User: The target is an SCP2 domain-containing protein from Micromonosporaceae: MSEATTAFFKDLERRGYEPLLMKTTGTVRFDLHEGAHTTHWFVRIDRGQLRVSREDLKADATIGLSPALFEELAAGRKHGIAASLRGDLTVSGDPRLFVQVERLFPGDPHSRGPRPAFEREVR

The starting nanobody, numbered sequentially, is: EVQLVESGGGVVQPGGSLRLSCAASGFTSEYYSMYWYRQAAGIERELIASIYYDGLTGYADSVKGRFTISRDNSENTMYLQMNSLRAEDTGLYYCVKAVLHRVSPGTYRLEVHWGQGTLVTVSS

The two are predicted to dock like this:
Amino acid sequence: MSEATTAFFKDLERRGYEPLLMKTTGTVRFDLHEGAHTTHWFVRIDRGQLRVSREDLKADATIGLSPALFEELAAGRKHGIAASLRGDLTVSGDPRLFVQVERLFPGDPHSRGPRPAFEREVR
Amino acid sequence: EVQLVESGGGVVQPGGSLRLSCAASGFTSEYYSMYWYRQAAGIERELIASIYYDGLTGYADSVKGRFTISRDNSENTMYLQMNSLRAEDTGLYYCVKAVLHRVSPGTYRLEVHWGQGTLVTVSS
Repeated sequence: MSEATTAFFKDLERRGYEPLLMKTTGTVRFDLHEGAHTTHWFVRIDRGQLRVSREDLKADATIGLSPALFEELAAGRKHGIAASLRGDLTVSGDPRLFVQVERLFPGDPHSRGPRPAFEREVR
Repeated sequence: EVQLVESGGGVVQPGGSLRLSCAASGFTSEYYSMYWYRQAAGIERELIASIYYDGLTGYADSVKGRFTISRDNSENTMYLQMNSLRAEDTGLYYCVKAVLHRVSPGTYRLEVHWGQGTLVTVSS
């Protein structure tokens, strides 16, 4: 398991709150597949509050990808959309949670990420 | 089959405005996100704006306050309103759509589609 992967989840745990997920509640499990070996990371989200664990429990959404792809997402070398160019990312369960959780990953090192939904243009 | 067609690029003076459009057609999914990327010569593509299926938007610091991403009521067309344009905004602007495609019951694969790009040139 890479240091970049561990650092990403430790940073999430230290941060504790993500404003881009303030309307999100649910559980997401990341399954990092490397051959026959799978590593699990479990993220609980309660209206933006984040808790990370190594629980191997059923989540509302399960995201399957390689450790190498995860490292690229965590390091900001790929935004989530670019990561799928390899065809290695799958989602089981609630697809809404996947789209919302993608907001946890850095895109551009200078980007602040997406703004809250309240800024939507309503017409 | 998802197709993306960008339009609205052109030549404009510094301080001017342009409005880019991206018309999406083909397979639709309620779980999607759309993006604008730009690429200046000799530089890697830069994510500059995002809009998610729930209406949340995001911007790179380099364009925040000057650019606005939006979509029409049908959600088939995405826009980028570009104000207070600067020379460094010159580049090829791509529309990108990521959708979750169902491959079996309860399982999805993320699919990403890129447009061909529309050129924006900011010069006196």

Reply: All structures and binding effects here are computed, not measured.

User: What outcome would you anticipate from Y52->F in the binder's CDR2?

Reply: A predicted improvement. Y52 rests against target R103; without the hydroxyl, the ring meets target V99 and H110, perhaps suiting a less polar spot. The binder resettles, and its Y37 gains a hydrogen bond to the backbone of target A83. This becomes the running best.

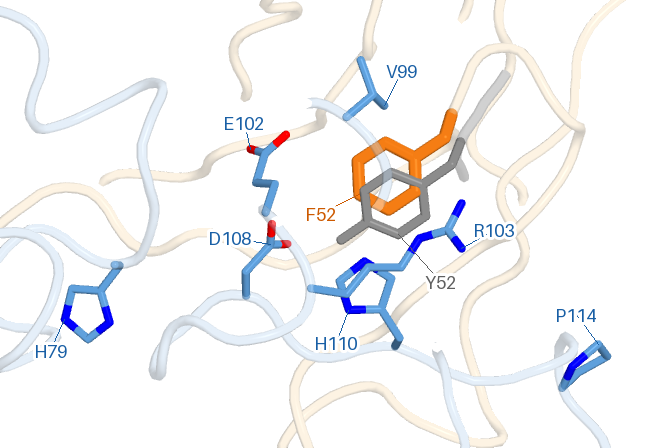
Y52->F, with the old side chain gray, the new one orange, and target residues including V99, R103 and H110 blue. These views use one predicted model apiece and draw its polar contacts as dashes; only those that persist from model to model count as bonds in the text.

User: Are Y35->H, Y53->F and L100->Y favourable together?

Reply: No, they are predicted to be strongly unfavourable. In CDR1, H35 loses the tyrosine's contact with target A82 and hydrogen bond to target E102. In CDR2, F53 leaves target R96 and only grazes V99, while CDR3's Y100 keeps target F98 but loses P95. No single edit can be blamed, and all are dropped.

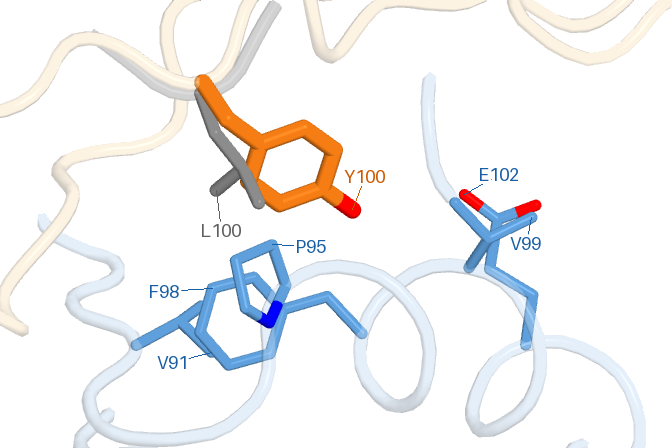
L100->Y beside target P95, F98 and V99.

User: What happens when the binder carries S50->R?

Reply: Predicted binding stays about level. This CDR2 serine skims target D108, P109 and H110. Arginine reaches target F118, but binder Y37 loses its hydrogen bond, possibly offsetting the gain. The running best stands.

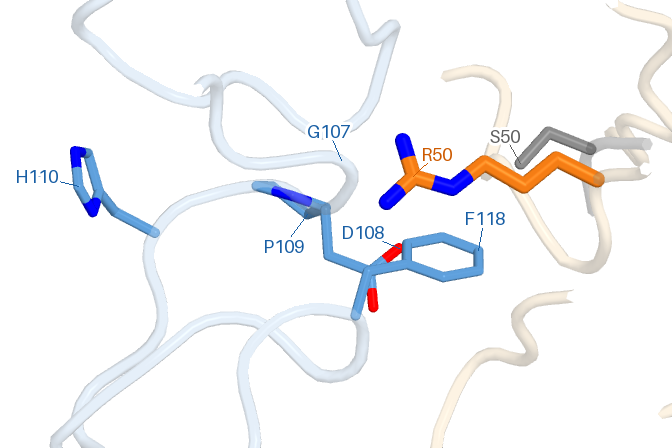
S50->R with target D108, P109, H110 and F118.

User: Would S50->H loosen the binder's grip?

Reply: No, its modelled grip is much the same. Histidine trades serine's faint contacts for no lasting ones, so position 50 seems to contribute little. Serine stays.

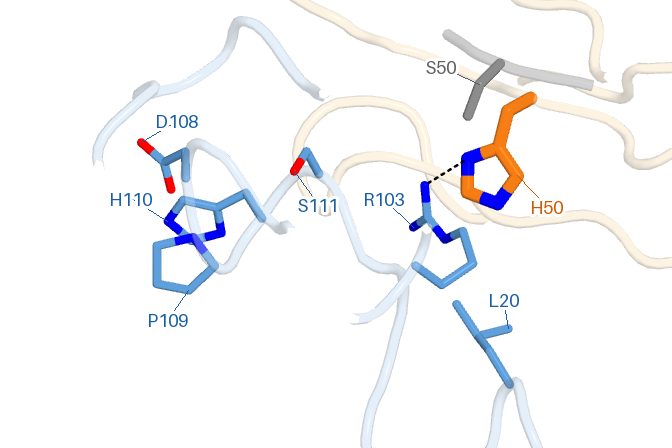
S50->H with target D108, P109 and H110.

User: Predict the effect of L110->Y on complex formation.

Reply: It is predicted to be essentially unaffected. In CDR3, leucine lies against target L85, L89 and F98, with a backbone hydrogen bond to L89. Tyrosine keeps these, reaches target I81 and hydrogen-bonds to E102, while binder L56 loses target H110. The extra contacts bring no evident benefit, and leucine remains.

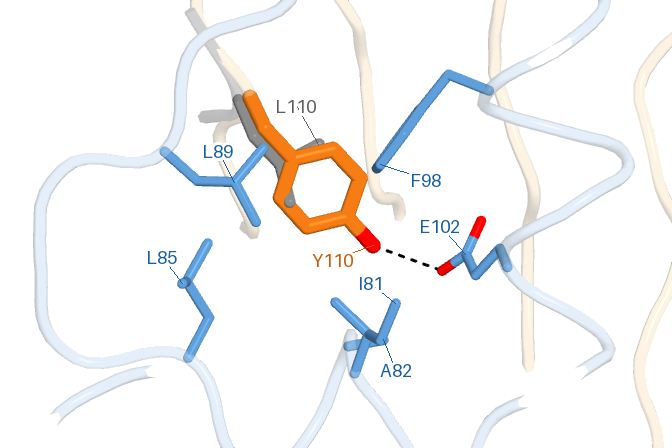
L110->Y among target I81, L85, L89, F98 and E102.

User: Do Y31->F, L56->F and V103->L favour or disfavour binding?

Reply: They favour it in the prediction. CDR1's F31 retains target P95 and R96, and CDR3's L103, like the valine, has no stable partner. In CDR2, F56 keeps target R103 and exchanges H110 for L20, a plausible hydrophobic match. Binder S33 also gains a hydrogen bond to target E102. The step cannot separate the edits, and all join the running best.

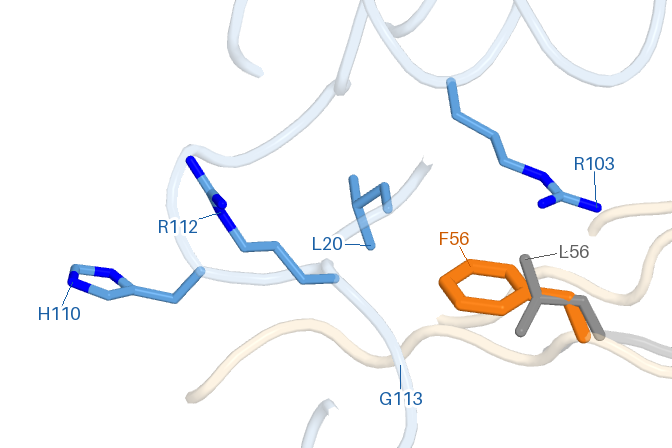
L56->F near target L20, R103 and H110.

User: What would you expect from G106->Q, Y108->F and L110->F?

Reply: A large predicted decline. The original CDR3 residues make backbone hydrogen bonds to target G93, V91 and L89, respectively. Added bulk or the loss of glycine's flexibility might disturb that pairing, but the variant cannot be placed reliably, so its contacts are unknown. The edits are discarded.

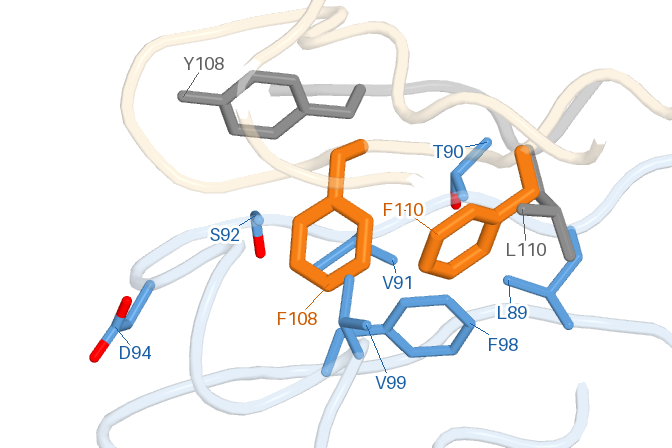
L110->F and Y108->F laid onto the earlier design's pose, near target L89, V91 and F98.

User: Is V112->D a favourable edit?

Reply: No, it is computed to be highly unfavourable. This CDR3 valine touches target A82 and L85. Aspartate sits against target A82 and A83, where a charge is probably costly to bury. The binder moves, and despite new contacts elsewhere, its framework residues Y37, E44 and W114 lose packing against that helix. Valine stays.

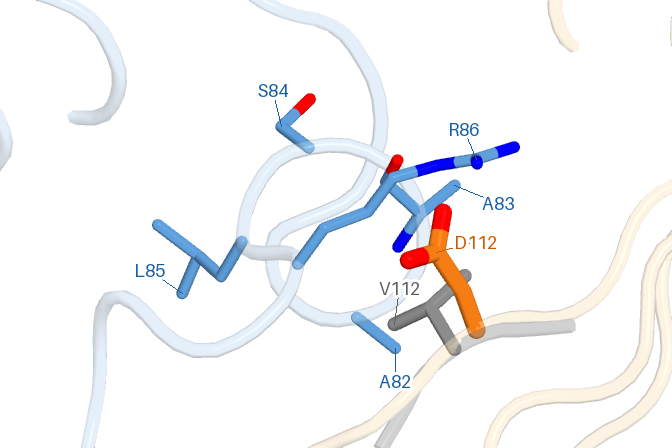
V112->D beside target A82, A83 and L85.

User: What happens with F52->R, Y53->G and F56->L?

Reply: Binding is expected to stay level. Binder R52 keeps target V99 and R103, adding H110 and a hydrogen bond to V99's backbone, but puts positive charge near R103. Binder G53 loses target V99, and L56 loses target L20. Gains and losses may cancel; the running best is unchanged.

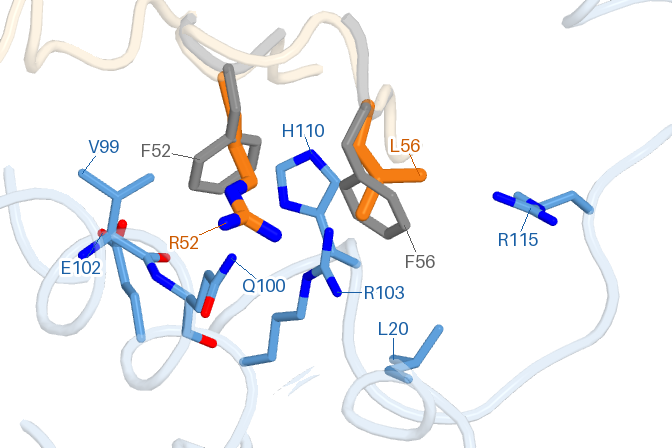
F56->L and F52->R with target L20, V99, R103 and H110.

User: Would a variant with Y53->S, A98->S and T107->V lose grip?

Reply: No, its predicted grip tightens. In CDR3, S98 hydrogen-bonds to target E102, which alanine only brushes, and V107 stays as lightly engaged with target V91 and S92 as threonine. Binder S53 retains just a trace of the tyrosine's contact with target V99. A hydroxyl meeting a carboxylate could explain the gain, though this step does not isolate it. All three carry forward.

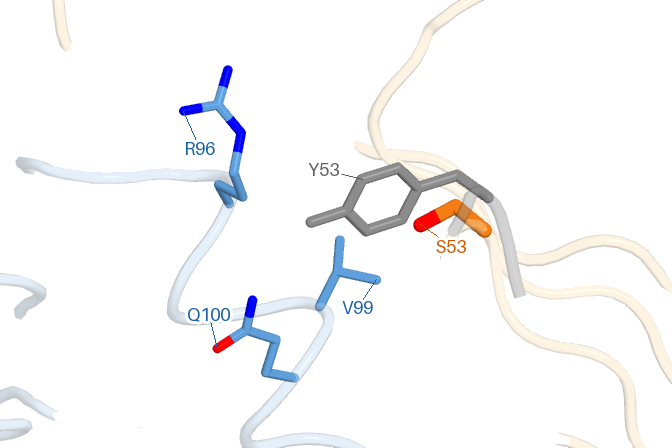
Y53->S near target R96, V99 and Q100.

User: Predict how T57->I, V99->A, R102->P and E111->R in the binder affect complex formation.

Reply: It is predicted to be favoured. CDR2's I57 just reaches target R120, where threonine has no contact, and the three CDR3 positions have no consistent partner before or after. As the binder readjusts, its F52 picks up target V99 while other contacts lapse. The contacts do not explain the gain, but this becomes the running best.

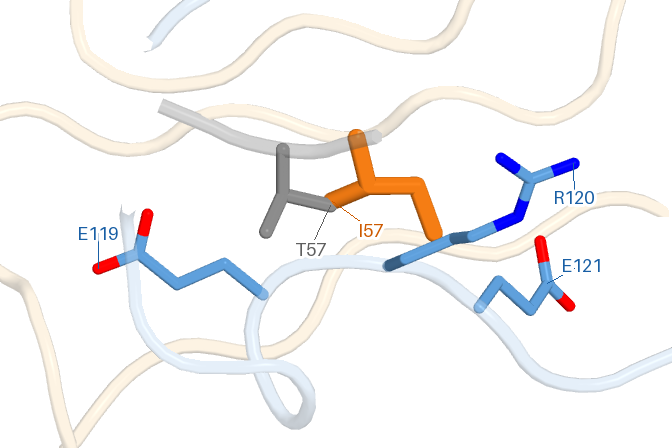
T57->I near target E119, R120 and E121.

User: What would you anticipate from D54->W, S98->N, V107->N and R109->M?

Reply: A steep predicted decline. CDR2's W54 lies against target E102 and R103 but gives up aspartate's salt bridge to R103. Binder N98 meets target A82 instead of hydrogen-bonding to E102. Binder N107 remains peripheral, and M109 firms up a faint contact with target D88. The lost polar pairings are likely culprits, and none of the edits is kept.

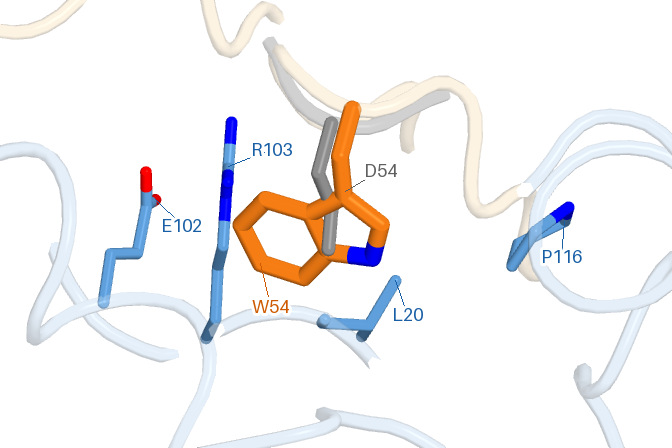
D54->W near target E102 and R103, with the old binder laid onto the new pose.

User: Is S98->T favourable?

Reply: It is neutral in the prediction. Threonine's hydroxyl preserves the hydrogen bond to target E102, and the residue gains target A82 as binder Y35 loses it. Either small hydroxyl side chain seems to serve. The running best keeps serine.

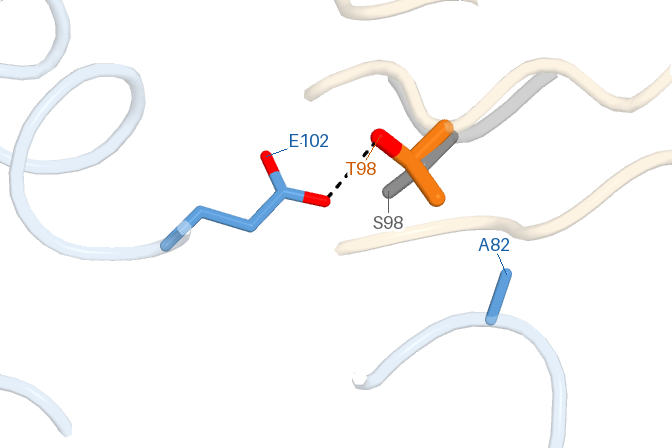
S98->T with target A82 and E102.

User: What happens with Y32->V, G55->R and I57->N?

Reply: Predicted binding deteriorates sharply. Binder positions 32 and 57 lose glancing contacts with target V99 and R120, respectively, and position 55 has no regular partner either way. Binder F52 also slips off target V99. These small losses hardly explain the drop, so altered CDR1 or CDR2 shape may contribute. The edits are dropped.

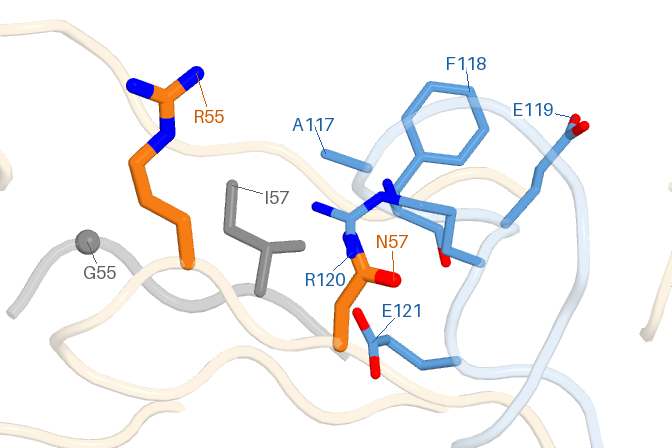
I57->N and G55->R near target F118, E119 and R120.

User: Comment on whether F56->Q favours binding.

Reply: It is predicted to disfavour it. Glutamine keeps target R103 but loses L20, and binder F52 parts from target V99. A polar amide probably suits that leucine less than an aromatic ring does. Phenylalanine stays.

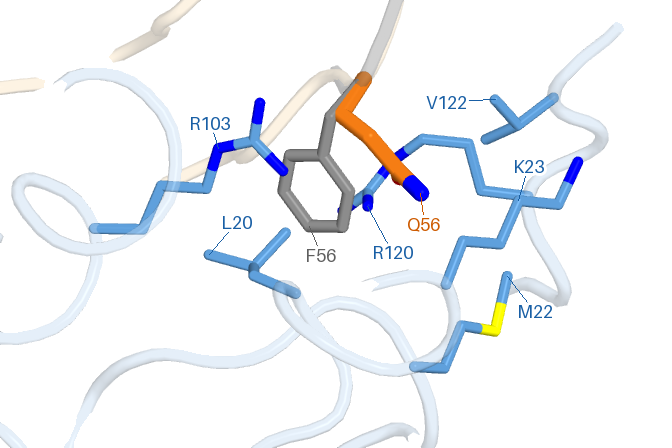
F56->Q with target L20, M22 and R103.

User: Which design is best overall, and what does this target want?

Reply: The design from the step that introduces I57 is best, with far better predicted binding than the start and a confidently modelled interface.

Its sequence is: EVQLVESGGGVVQPGGSLRLSCAASGFTSEFYSMYWYRQAAGIERELIASIFSDGFIGYADSVKGRFTISRDNSENTMYLQMNSLRAEDTGLYYCVKSALHPLSPGVYRLRVHWGQGTLVTVSS

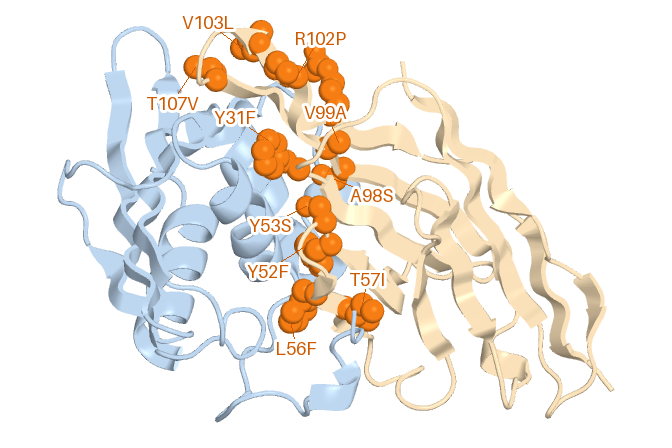
The final complex, with the target pale blue, the binder pale orange, and side chains that differ from the start as orange spheres.

The predictions favour a CDR3 whose Y108 and L110 pair through their backbones with the target strand at V91 and L89. Nonpolar binder L100, L110 and V112 cover the patch around target L85, P95 and F98, with tyrosine tolerated at 110. Framework Y37, E44, R45 and W114 hold the target helix around H79, A82 and A83.

They also favour phenylalanines at binder 52 and 56, against target V99, R103 and L20, while a ring at binder 31 covers target P95 and R96. The preferred polar partners are small hydroxyls at binder 33 and 98 for target E102, and aspartate at binder 54 for target R103.

The predictions argue against aspartate at binder 112 and glutamine at 56. Less certainly, since those edits come in groups, they warn against crowding the CDR3 strand pairing, replacing binder Y32, G55 and I57 together, or giving up the polar bonds to target E102 and R103.